Student: The target is diacetyl reductase [(S)-acetoin forming]: MSSHTQRKPVALAIGAGDGIGAAFARRFARSGYSVVVARRDAGKSEDLINTLAAEGHSLQAVSLDARDPEQISSLFDKVEQEVGKIEVVLFNAGSNSPFPFIETDPVIFRKIWELACFGGFLTMREAAARMVPRGKGTILVTGASASLRGKAGFGAFASAKHGLRALAQSLAREIGPKGVHVVHLVIDAGVDMPAIHERRRKKFGDDHVDEENILVKPDSVAEAFHTLVKQPKDAWTHELDLRPYGEDW

The starting binder is a nanobody, numbered sequentially rather than by an antibody scheme: QVQLVESGGGLVQAGDSLRLSCAASGRTGVFGLTGWFRQALGKEREFVAVIDRSFSSTYYTDSVKGRFTISRDNAKNTVYLQMNSLKPEDTAVYYCARTLVFSFNPNTDEKDYKYWGQGTQVTVSS

This is the structural model for those sequences.
Amino acid sequence: MSSHTQRKPVALAIGAGDGIGAAFARRFARSGYSVVVARRDAGKSEDLINTLAAEGHSLQAVSLDARDPEQISSLFDKVEQEVGKIEVVLFNAGSNSPFPFIETDPVIFRKIWELACFGGFLTMREAAARMVPRGKGTILVTGASASLRGKAGFGAFASAKHGLRALAQSLAREIGPKGVHVVHLVIDAGVDMPAIHERRRKKFGDDHVDEENILVKPDSVAEAFHTLVKQPKDAWTHELDLRPYGEDW
Amino acid sequence: QVQLVESGGGLVQAGDSLRLSCAASGRTGVFGLTGWFRQALGKEREFVAVIDRSFSSTYYTDSVKGRFTISRDNAKNTVYLQMNSLKPEDTAVYYCARTLVFSFNPNTDEKDYKYWGQGTQVTVSS
């Protein structure tokens, strides 16, 4: 193993599944970052790790419960000690499951909040603690339509996503002047994934073909994240709403 | 890819000590776990010990706690298993293994391990 005195900057994604998280990993690994992704089952990232390694790029994966303060703190320490300085953090955790309001189990409500909001707080806090002393870094927070609207059946998820949005706003005000860019990126659309096509086939029939103009591609979201990281300090975006061009408002 | 080579096995008397080494080469990454497994003749392969390369966290199967110590030397890319107070029941082929990914839970199931060494025989006579 060759000795290096200069490590690549790290891009770290929390809640990195096979869609947006994988696209983030590809985009940043190919852009001079060492990438670390954290998800419930890191074994699912093995093919991506091998693909990027064959290209000469670094991706490592961690199985993690994003709701666990000690796991989050330990992950940040491990990455800083063993991989490099964390310069980009993405928080992209949460599950969008409908629950009629009256029928929502309080335990389920709390778990949704813990993953989509509390996990975001933990992630942002650990990122800020390391970025602020350096006077640089970017914290990216994935929002959804539920960050902006409380649709019927989505009270628990929407409350968590609205809370996450508020956390991003509060943190941006505290650390923006200290050189750290905080971005809330609203994905205000369905994301083009196998699961959304399967769900729509069940709803509309096996012959259903989704129009390409109504879904957001994971790679397009990753491109937006990379663009945000490169913005000059005098023109930082705090909140961005991504929508496919063909979807009705 | 990762290649793992065990060494340090042999024939010893009950009560003796041995130290096994697992040298890794190739693309190892910083996040993998290294574990020791063993397989006695006619038995299923069983978990012995695991160490996290970065955090030095360790975990042991109950039958070896207090007698075996797993350790690492990251500069040599080597993991050790110090086996003290050996018993005839410890007789087995010992394998080192490594995961590709990290988990905060101990990885005691051999199915979690992607890379395996060839094994080294430990024989403890009474």

How does it sit?

Tutor: All structures and binding effects here are predicted, not measured. The nanobody covers a target strand and its flanking helices. Its CDR3 residue F102 forms backbone hydrogen bonds with strand residues A61 and S63, while F31 in CDR1 packs against target V36, Q60, V62, K78 and V83. Binder D52 and K114 make salt bridges to target K78 and E46, respectively. This design is our first reference.

Student: What does F31M+K114I do?

Tutor: It ranks lower, and no reliable pose emerges. The candidate gives up both the aromatic ring at 31 and the charge that pairs with target E46, so either loss could be responsible.

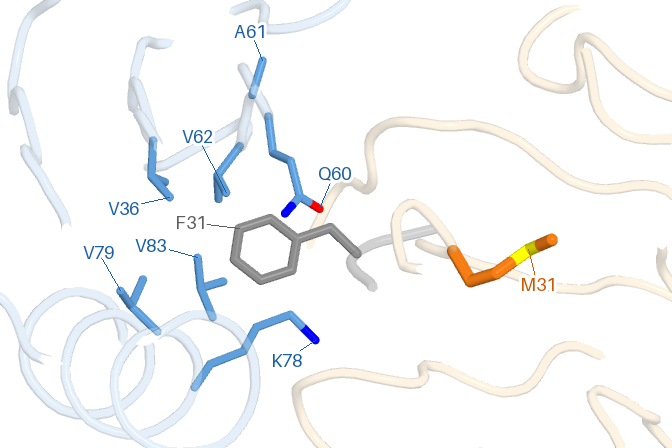
F31M overlaid on the earlier pose near target Q60, V62 and V83, with the old side chain gray, the new one orange and target residues blue. Throughout, dashed lines are the polar contacts of just the one model drawn; the text follows the consensus of the predictions, so the two can differ.

Student: And R27S+F104K?

Tutor: Predicted affinity falls. In the reference, CDR1's R27 rests on target A53, and CDR3's F104 on Q71, S74 and L75. Lysine may replace that ring poorly, but the pose is uncertain and the substitutions cannot be separated.

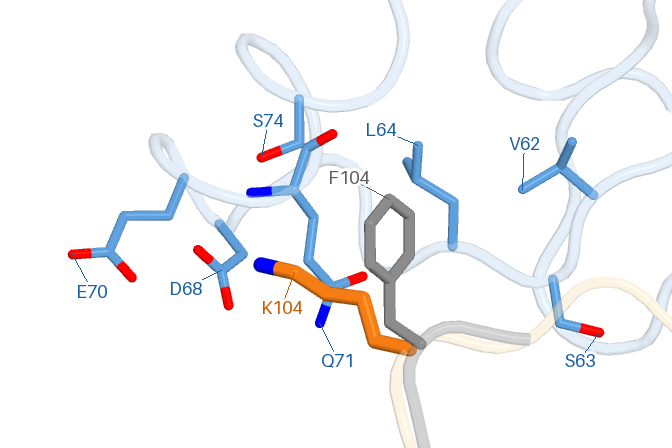
F104K overlaid on the earlier pose near target L64, Q71 and S74.

Student: What about R27K+S54N?

Tutor: The pair is predicted to destabilize the complex. Though chemically mild, it alters the residue touching target A53 and the CDR2 serine that hydrogen-bonds to target K78. Without a dependable pose, the cause stays unclear.

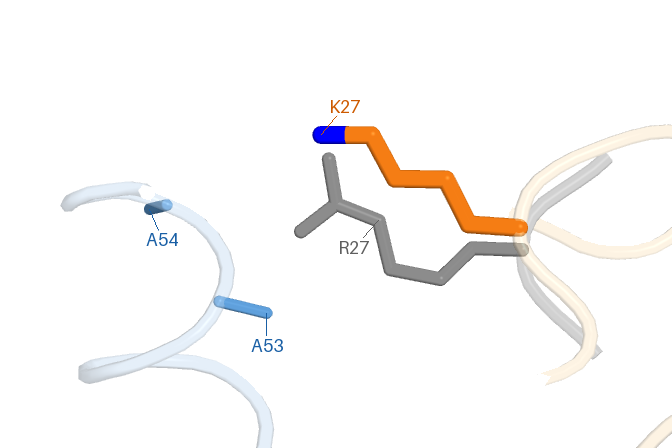
R27K overlaid on the earlier pose beside target A53 and A54.

Student: How does F31Y+S103T fare?

Tutor: This candidate ranks lower, with no trustworthy placement. Tyrosine's hydroxyl may sit badly among the greasy side chains around binder F31. Yet threonine also adds branching in CDR3, where S103 grazes target S63, so the blame could be shared.

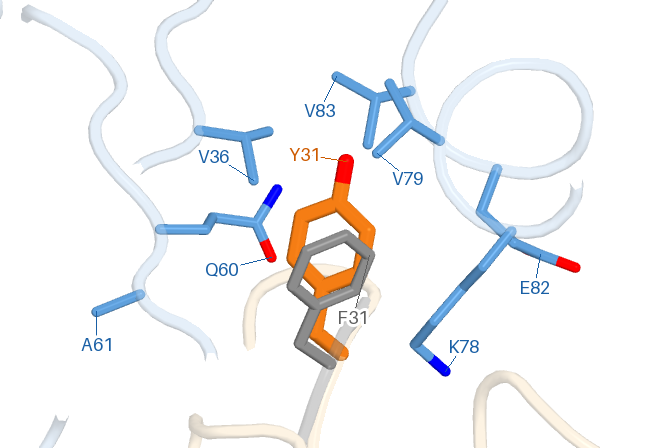
F31Y overlaid on the earlier pose near target V36, V79 and V83.

Student: What happens with F55L?

Tutor: Predicted affinity rises, and this becomes the reference. In CDR2, F55 packs on target K78, whereas leucine finds no lasting contact. Binder F31 and R53 gain packing on target E82, but hydrogen bonds to target Q60 and K78 disappear. The contacts don't clearly explain the gain.

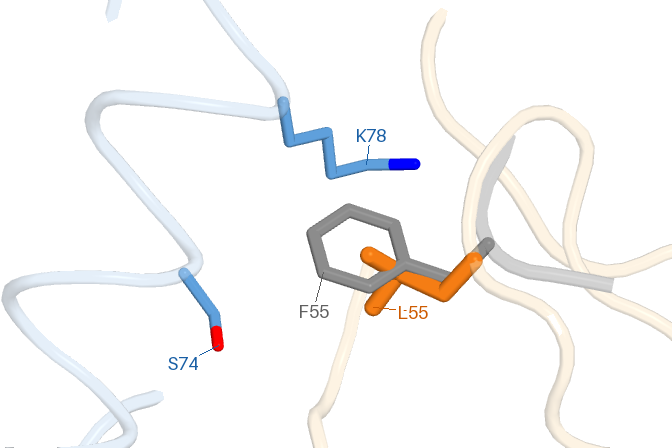
F55L beside target S74 and K78.

Student: And V101Y+K114R?

Tutor: They are predicted to stabilize the complex, so both carry forward. In CDR3, tyrosine keeps valine's contacts with target A42 and A61 and extends to G43 and E46. Arginine retains the salt bridge to target E46 and adds one to D47. Either could help, as could binder V30's restored backbone bond to target Q60.

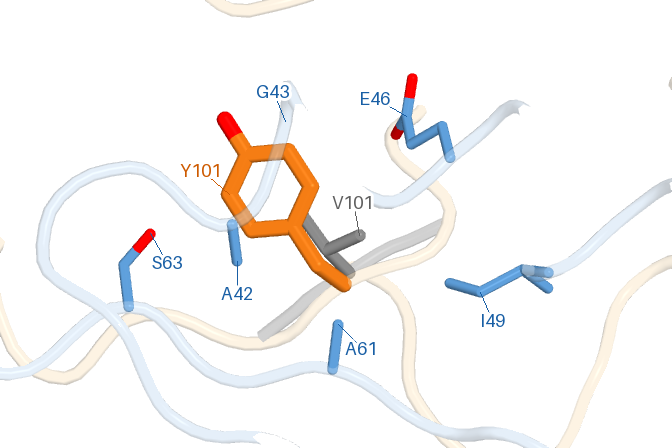
V101Y near target A42, G43, E46 and A61.

Student: What does L100A+S103L give?

Tutor: Predicted affinity falls sharply, and no convincing pose remains. CDR3's L100 packs against target E46 and I49, a surface alanine is probably too short to cover. Leucine at 103 might also crowd the strand pairing near target S63.

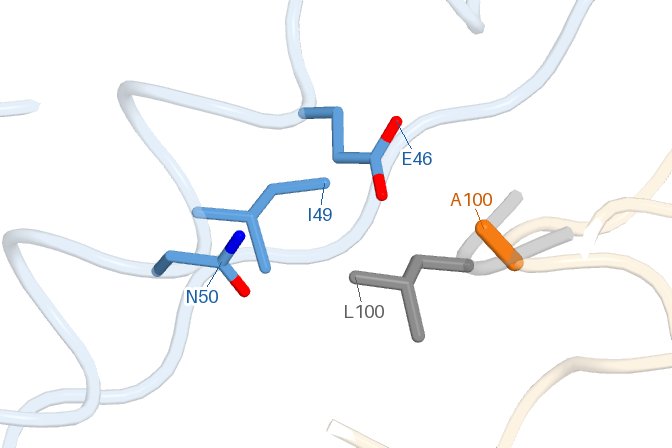
L100A near target E46, I49 and N50.

Student: How about D52Y+T99N?

Tutor: That ranks lower. Tyrosine in CDR2 forfeits the salt bridge to target K78 without a stable replacement, while CDR3 position 99 only brushes target E46 either way. Binder F104 also loses a backbone bond to target S63. The missing charge pair is a plausible cause, though it isn't isolated.

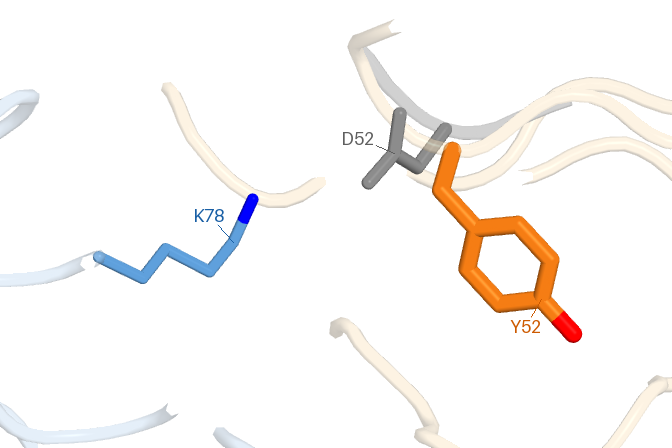
D52Y beside target K78.

Student: What does F31E do?

Tutor: It is predicted to destabilize the complex. Glutamate holds none of the ring's contacts, and neighboring V30 lets go of target Q60. A negative charge presumably suits neither the target's valines nor its acidic E82.

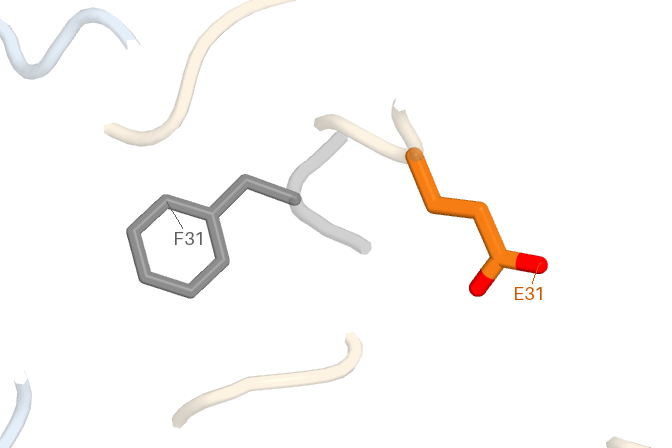
F31E with the old binder overlaid on the new pose, where no target residue is near enough to draw.

Student: And R114K?

Tutor: Predicted affinity is essentially unchanged, and the reference keeps arginine. Lysine bridges to target D47 but loses E46. Either positive side chain seems adequate, which suggests that Y101 supplied most of the earlier joint gain.

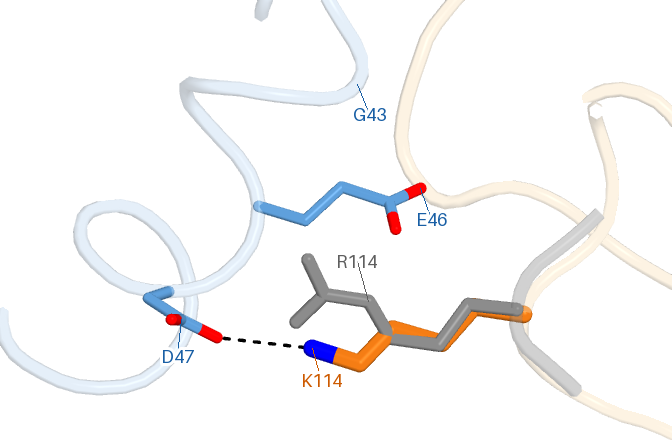
R114K near target E46 and D47.

Student: What about V30S+F31L?

Tutor: The candidate ranks lower. Serine barely reaches target Q60 and E82, where valine packs, and loses the backbone bond to Q60. Leucine occupies much of phenylalanine's site but misses target V62. Smaller side chains may fill this region less well, though neither substitution can be singled out.

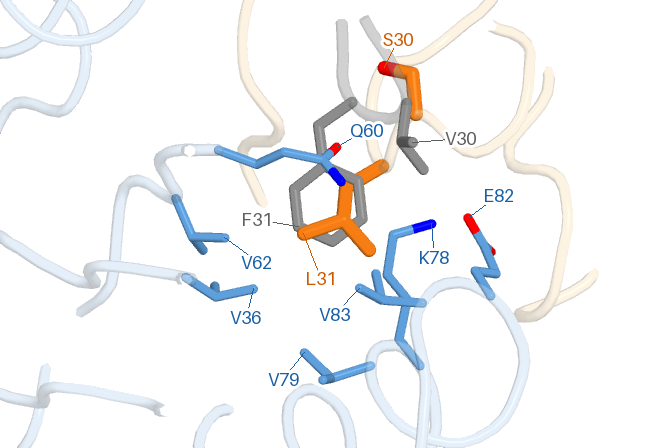
V30S+F31L near target Q60, V62, E82 and V83.

Student: How does R114I fare?

Tutor: It is predicted to destabilize the complex severely, leaving no credible pose. Isoleucine cannot make arginine's salt bridges to target E46 and D47. Since lysine is tolerated, positive charge is probably what matters.

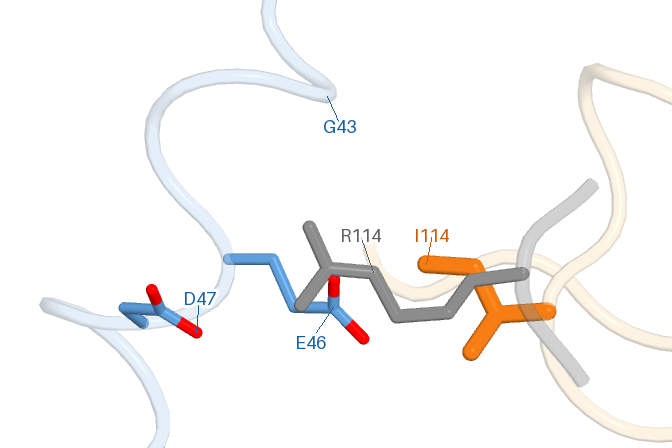
R114I near target E46 and D47.

Student: And F31W?

Tutor: It ranks higher and becomes the reference. Tryptophan keeps the backbone bond to target Q60, adds packing on V36, A61, L75 and V79, and hydrogen-bonds to E82. Its larger ring system likely fills the hollow between strand and helix better, even though binder V30 loses its backbone bond to Q60.

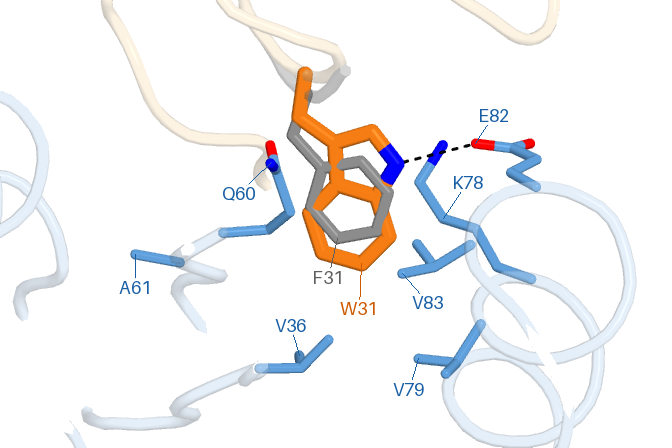
F31W among target V36, Q60, V79, E82 and V83.

Student: What does L55F do now?

Tutor: It ranks about level, so leucine stays. Phenylalanine packs on target K78 and E82, which leucine only skims, but the extra contact brings no clear predicted benefit.

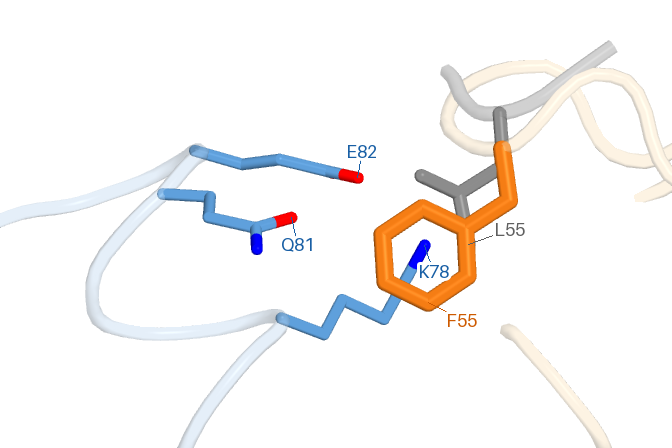
L55F near target K78, Q81 and E82.

Student: And S54A+L55F?

Tutor: Predicted affinity rises, and the reference takes both. Serine's hydrogen bonds to target K78 and E82 give way to alanine's packing and backbone bond with K78, while F55 lies against target S74 and K78. CDR1 also shifts, with R27 bonding to target N50 and G29 to Q60. As L55F alone is neutral, alanine probably makes the difference, perhaps in cooperation with the ring.

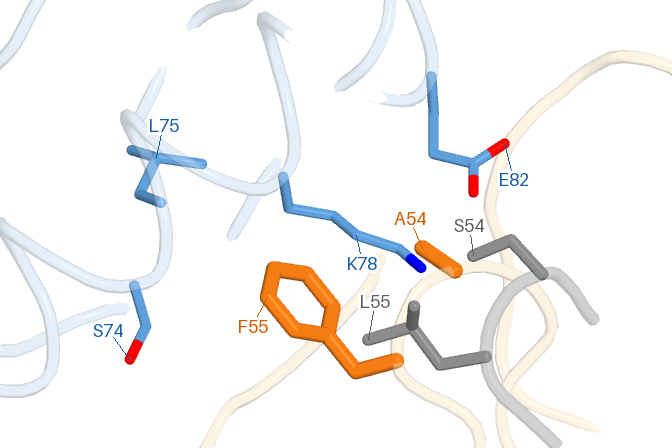
S54A+L55F near target S74, K78 and E82.

Student: Which design is best overall?

Tutor: That one, which ranks far above the start and has a confidently predicted interface. It carries F31W+S54A+V101Y+K114R, with position 55 back at phenylalanine: QVQLVESGGGLVQAGDSLRLSCAASGRTGVWGLTGWFRQALGKEREFVAVIDRAFSSTYYTDSVKGRFTISRDNAKNTVYLQMNSLKPEDTAVYYCARTLYFSFNPNTDEKDYRYWGQGTQVTVSS

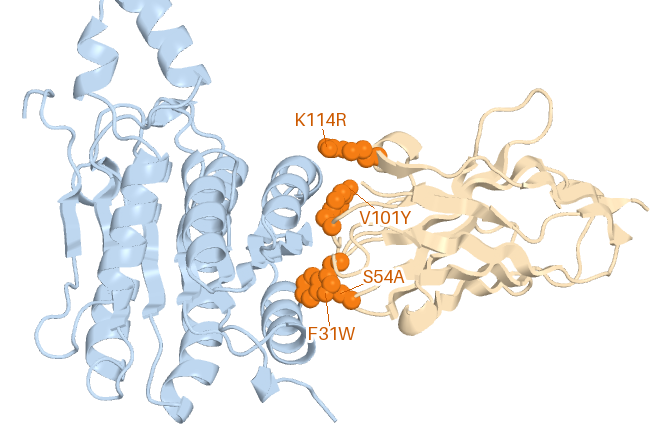
The final complex, with the target pale blue, the binder pale orange and side chains that differ from the start as orange spheres.

Student: So what does this target want from a binder?

Tutor: The predictions favor a large hydrophobic ring at binder position 31, with tryptophan the best tried, against target V62, V79 and V83. They favor arginine or lysine at 114, facing target E46 and D47, and probably tyrosine at 101, covering target A42 through E46. Binder F102 and F104 pair with the target strand through their backbones, and L100 covers target I49. Beside target K78, alanine at 54 with phenylalanine at 55 does well, although the preference at 55 depends on context.

The clearest things to avoid are an acidic side chain at 31 and loss of the positive charge at 114. Shrinking V30 or L100, putting lysine at 104 and replacing D52 also look unfavorable, but that evidence comes only from paired substitutions.